# A helical minibinder against a DUF4351 domain

The binder covers a helical surface where leucines form a greasy patch, bordered by arginines, a lysine and glutamates. This surface belongs to a DUF4351 domain-containing protein from Candidatus Chloroploca mongolica.

Target sequence: TRRFEAEVATWQTPIQEAVVELITEWELKGREEGREEGREEGRQEERQALILRLLERKVGRLSEVTRREVLALTPAQLLTLSEALLEFDTLSDLTDWLVQQKAGA

The starting binder has 63 residues and meets the target with two helices joined by a loop.

Starting sequence: SIAEVLQAIIEAKTRRLRRMIYSHLTGEADGRPLSDAEKAKLFDDILALNDEIQALKREKAAQ

Modelled complex:
């Protein structure tokens, strides 16, 4: 804020430089953490896209509710679903499976 | 019989499909990370193999 900036301006130059260097390091660290979070979100979206495409080819068009439930699955749950979907024939196979995931872990 | 041969082929291709899906979901094959280009190709290959298996199942049912 303006009061903080005004107080820093009264400090001796070596202290000002140390404060600027620390703030810069925090900004760089925050940017790196944001980039990794974005990469993981992209990977999850790729997993979701594949699974949704396979499901629709096996059991037909999914309702918005069912699609949202699949998108809410964790990476581990998506992997388990990828095994189960090999045997799916009907939409009921998918919705029954989703119910089982909610009831148990 | 022809149906038995088709079933054996379906089973082999299904095992391959399972491995391909696993590789895509983990982003790795044979302990090596897949590039973005390799994952995109794998995505398409998975869908194509799934379609191929479905066609084989229709052929078997016609026997």
């Amino acid at each position: 804020t303006r009061r903080f900036e005004a107080e820093v301006a009264t400090w001796q130059t070596p202290i000002q430089e140390a404060v600027v260097e620390l703030i810069t390091e925090w900004e760089l660290k925050g940017r790196e953490e944001g980039r990794e979070e974005g990469r993981e979100e992209g990977r999850q979206e790729e997993r979701q896209a594949l699974i949704l495409r396979l499901l629709e080819r096996k059991v037909g068009r999914l309702s918005e509710v069912t699609r949202r439930e699949v998108l809410a699955l964790t990476p581990a749950q998506l992997l388990t679903l990828s095994e189960a979907l090999l045997e799916f024939d009907t939409l009921s196979d998918l919705t029954d499976w989703l119910v089982q995931q909610k009831a148990g872990a | 019989s022809i149906a038995e041969v088709l079933q054996a082929i379906i089973e082999a291709k299904t095992r391959r499909l399972r491995r391909m899906i696993y590789s895509h979901l983990t982003g790795e094959a044979d302990g090596r990370p897949l590039s973005d280009a390799e994952k995109a190709k794998l995505f398409d290959d998975i869908l194509a193999l799934n379609d191929e298996i479905q066609a084989l199942k229709r052929e078997k049912a016609a026997q």

All structures and binding effects here come from computation, not measurement. Each trial makes one or more swaps in the template, meaning the best design so far.

## The first helix and the target's leucines

Trial 1. Is the binder carrying L17I+L25I predicted to be stronger or weaker than the template?

Result: much weaker. In the template, binder L17 rests on target L86, while binder L25 lies against target R47 and L79 and makes a backbone hydrogen bond to that arginine. The variant has no reliable placement. Isoleucine is just as greasy but branches nearer the backbone, so shape may matter at either site.

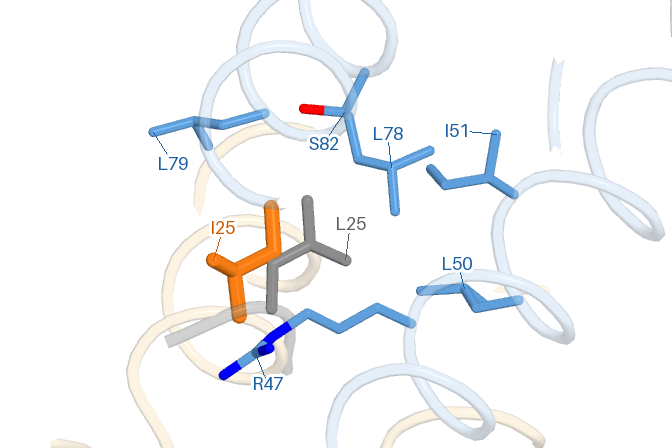
L25I overlaid on the template's pose near target R47 and L79, with the old side chain gray, the new one orange and target residues blue. Dashes in these pictures mark polar contacts in a single prediction; the discussion ignores those that don't recur across predictions.

Trial 2. How does L17D affect the modelled bound state?

Result: it is greatly destabilised. Binder L17 covers target L86, and with aspartate there the model finds no dependable pose. A charge is probably costly beside a leucine, which offers nothing to replace the water it loses.

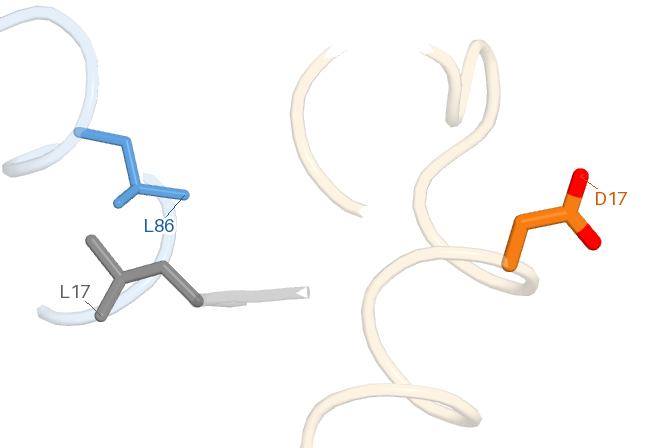
L17D overlaid on the template's pose beside target L86.

Trial 3. Would R18N+L25Y tighten or loosen the predicted grip?

Result: loosen it greatly. Binder R18 leans on target L86 and forms a salt bridge with target E83. Asparagine is short and uncharged, while tyrosine may crowd the space binder L25 fills. The pose becomes uncertain, and either swap could be responsible.

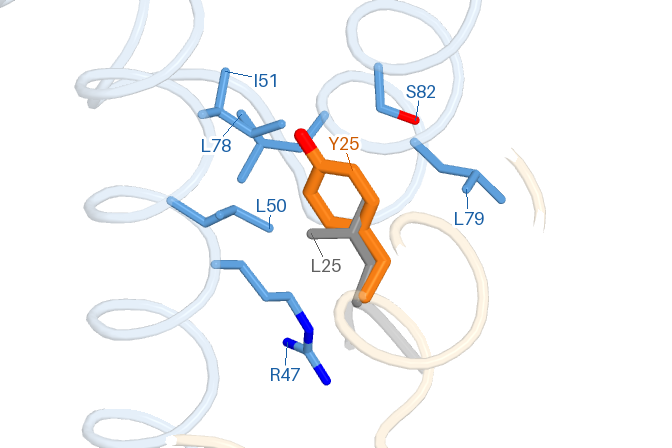
L25Y overlaid on the template's pose near target R47, I51 and L79.

## The second helix

Trial 4. Up, down or flat: where does F43V+I46M send predicted binding?

Result: far down. Binder F43 covers target A49 and L50, and binder I46 spans target L50 and L54. No convincing complex emerges. Losing the broad ring, introducing a flexible methionine, or both may spoil the fit over these leucines.

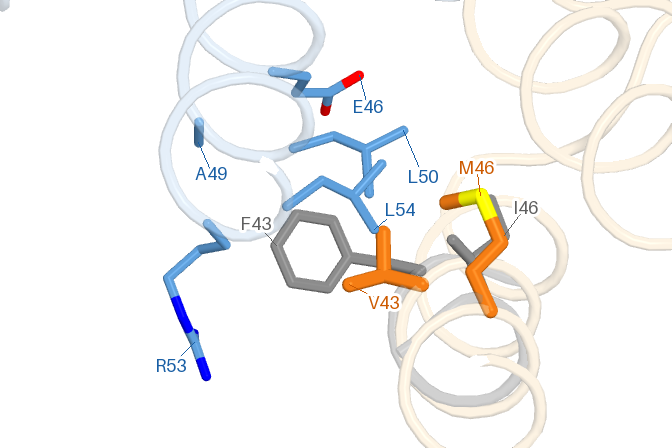
F43V+I46M overlaid on the template's pose near target A49, L50 and L54.

Trial 5. Should we expect a stronger or weaker binder from D45E+N50A?

Result: a stronger one is predicted, and it becomes the template. Binder position 45 has no lasting target contact before or after. Binder N50 sits against target L54, which the alanine only grazes. Both new residues favor helices, and alanine removes a polar group from beside a leucine. Either effect could help, though the trial cannot separate them.

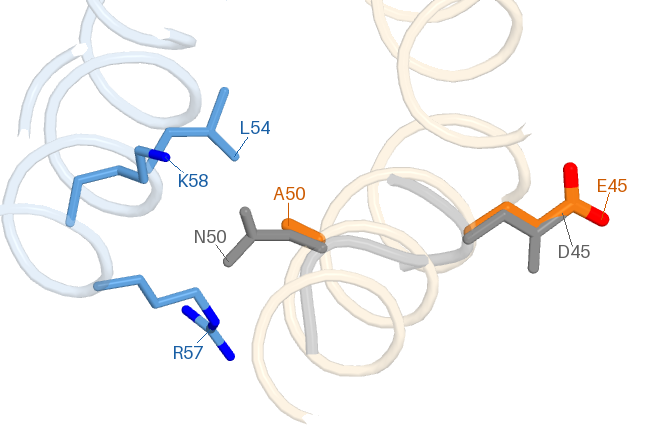
D45E+N50A, with target L54, R57 and K58.

## The middle and end of the first helix

Trial 6. What does R18I+I21G do to the computed bound state?

Result: it destabilises it severely. Binder I21 nestles against target L54, and binder R18 reaches target E83 and L86. The variant's position is unresolved. Isoleucine cannot form a salt bridge, while glycine removes a packing side chain and tends to weaken helices, so both are suspects.

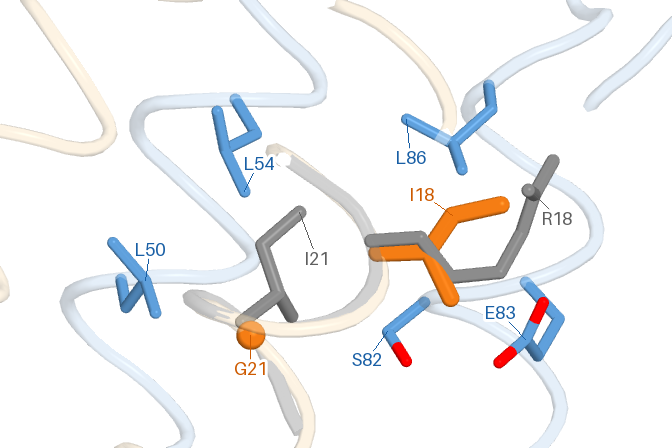
R18I+I21G overlaid on the template's pose near target L54, E83 and L86.

Trial 7. Does the modelled grip tighten or loosen with I21A+Y22N?

Result: it loosens sharply. Binder I21 and Y22 cover target L54 and L79 respectively. With both shortened, no trustworthy pose remains, plausibly because too little nonpolar surface meets the leucines.

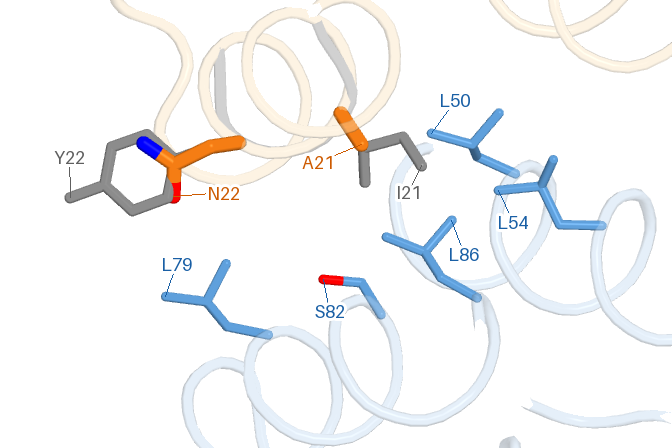
I21A+Y22N overlaid on the template's pose near target L54 and L79.

Trial 8. Does predicted binding go up, go down or stay flat with H24F?

Result: up, and the swap joins the template. Both rings at binder position 24 lie against target E46 and L50. Since the partners are unchanged, the gain probably reflects chemistry: phenylalanine offers a wholly nonpolar ring to the leucine and the glutamate's carbon stem.

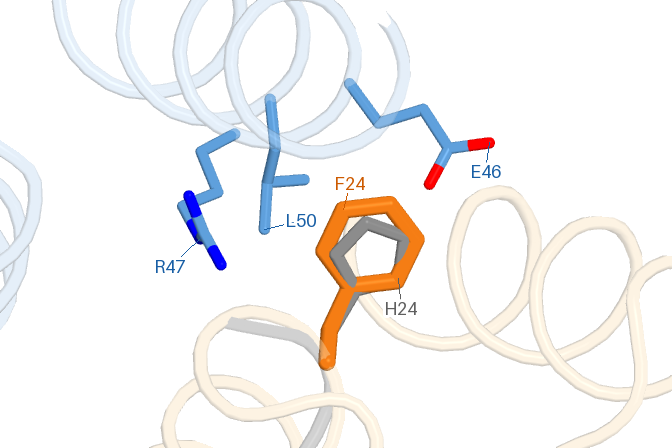
H24F, with target E46, R47 and L50.

Trial 9. Which is predicted for F24L+D51S, a stronger binder or a weaker one?

Result: a much weaker one. The swaps remove binder F24's ring from target E46 and L50, along with the charge binder D51 uses to pair with target R57. The model cannot settle on a pose, and either loss might explain it.

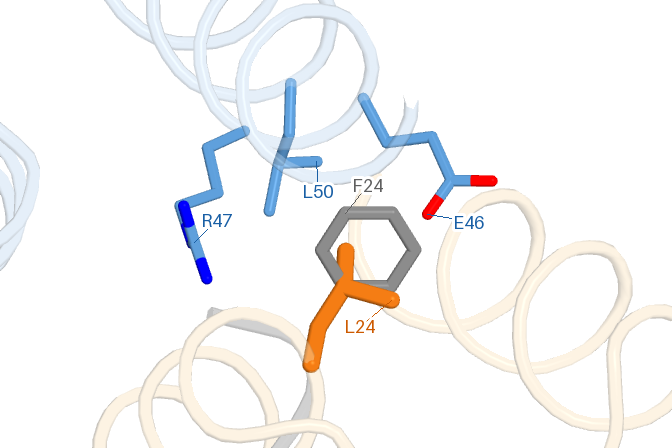
F24L overlaid on the template's pose near target E46 and L50.

## The loop and the interface rim

Trial 10. How does the modelled bound state respond to R32E?

Result: it is essentially unaltered, so the template stays. Binder position 32 lies in the loop, and neither residue keeps hold of the target. That is probably why even a charge reversal matters little.

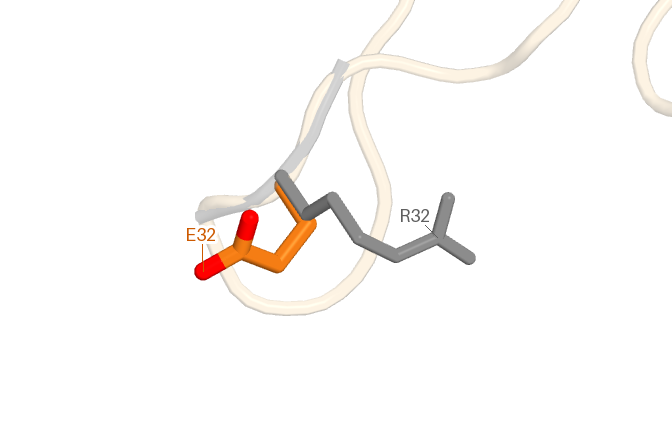
R32E, with no target residue near enough to draw.

Trial 11. Would F24V+A50G be expected to tighten or loosen the grip?

Result: loosen it considerably, leaving no reliable pose. Valine has less reach than binder F24 toward target E46 and L50. Binder A50 only brushes target L54, so any harm from glycine may come through a floppier helix.

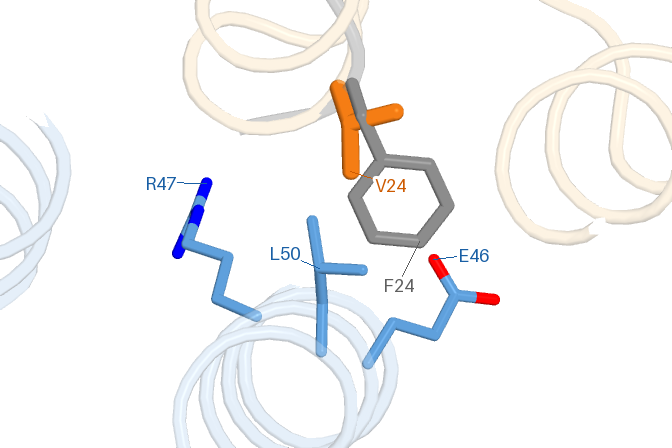
F24V overlaid on the template's pose near target E46 and L50.

Trial 12. Is computed binding up, down or flat for K39R+Q54N?

Result: up, and both swaps enter the template. Binder R39 keeps the lysine's salt bridge to target E46. Binder position 54 trades a glancing contact with target K58 for one with target R57, while binder D51 stops packing against R57 but keeps its salt bridge. Arginine's broad charged tip may suit the glutamate better, but the contacts do not clearly explain the gain.

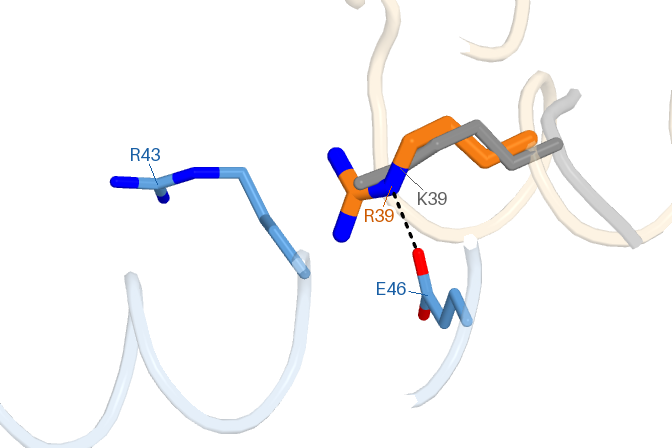
K39R, with target R43 and E46.

## The first helix facing target L50 and L79

Trial 13. Does I21K+F24Y make a stronger or weaker binder in the model?

Result: a far weaker one, with no dependable placement. Lysine brings a charge to where binder I21 meets target L54, and tyrosine adds a hydroxyl to the binder ring lying on target E46 and L50. Either could be unwelcome.

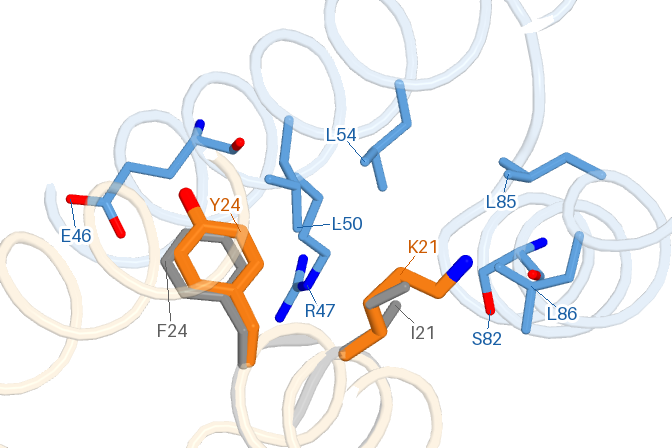
I21K+F24Y overlaid on the template's pose near target E46, L50 and L54.

Trial 14. What is the predicted effect of Y22V+F24Y on the bound state?

Result: strong destabilisation. Binder V22 scarcely reaches target L79, which Y22 covers, while binder Y24 still meets target E46 and L50. The thinner packing is visible, but that does not establish it as the cause.

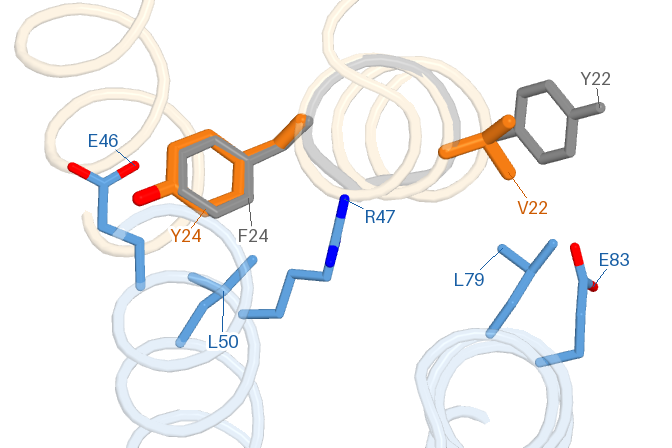
Y22V+F24Y, with target E46, L50 and L79.

Trial 15. Is the computed grip tighter or looser after R18Y+L25Q?

Result: much looser, and the pose is uncertain. In this template, binder R18 rests on target L86, and binder L25 fits among target R47, I51 and L79. Polar glutamine seems ill suited to that largely greasy nook, though the tyrosine may contribute too.

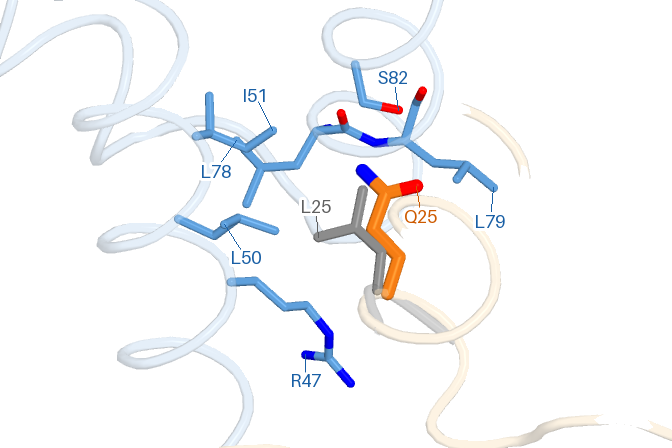
L25Q overlaid on the template's pose near target R47, I51 and L79.

Trial 16. Up, down or flat: what does F24Y alone do to predicted binding?

Result: far down. Binder Y24 keeps target E46 and L50 as partners, and binder L17 and R18 even gain packing on target L86 and E83 respectively. The contacts therefore do not explain the drop. The hydroxyl may be crowded or poorly hydrated, and this swap could suffice to account for trials 13 and 14.

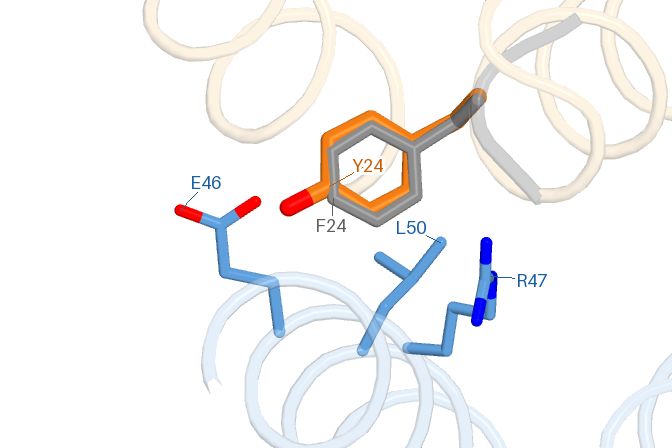
F24Y, with target E46, R47 and L50.

## What this target asks of a binder

The best design carries H24F+K39R+D45E+N50A+Q54N. It has a confidently modelled interface and is predicted to bind far better than the starting design.

Final sequence: SIAEVLQAIIEAKTRRLRRMIYSFLTGEADGRPLSDAERAKLFDEILALADEINALKREKAAQ

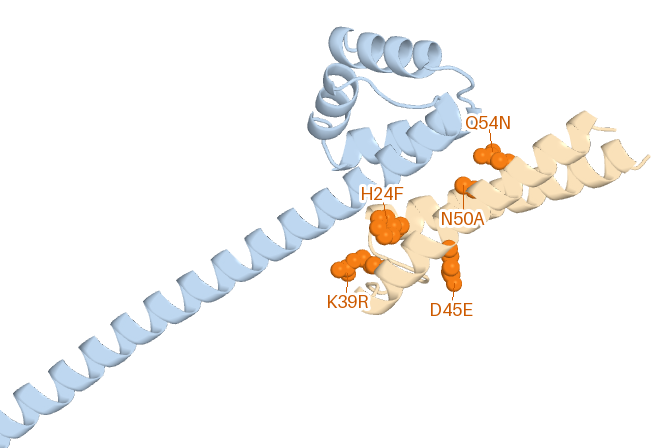
The final complex, with the target pale blue, the binder pale orange and side chains that differ from the start as orange spheres.

The predictions favor a close-fitting nonpolar core. Binder I21, F43, I46 and L47 cover the patch around target L50 and L54, binder Y22 and L25 cover target L79, and binder R18 leans on target L86. Most of these are changed only in pairs, and L47 never, so their individual importance is uncertain. The clearest preference is at binder position 24, where phenylalanine beats both histidine and tyrosine.

At the rim, the favored design pairs binder R39 with target E46 and binder D51 with target R57. Binder K57 remains near the like charge of target K58, with untested effect, while binder loop position 32 accepts either charge.

The predictions argue against aspartate at binder position 17 and a hydroxyl on the ring at position 24. Less directly, they discourage shrinking core side chains, making them polar, or putting glycine into the binder's helices.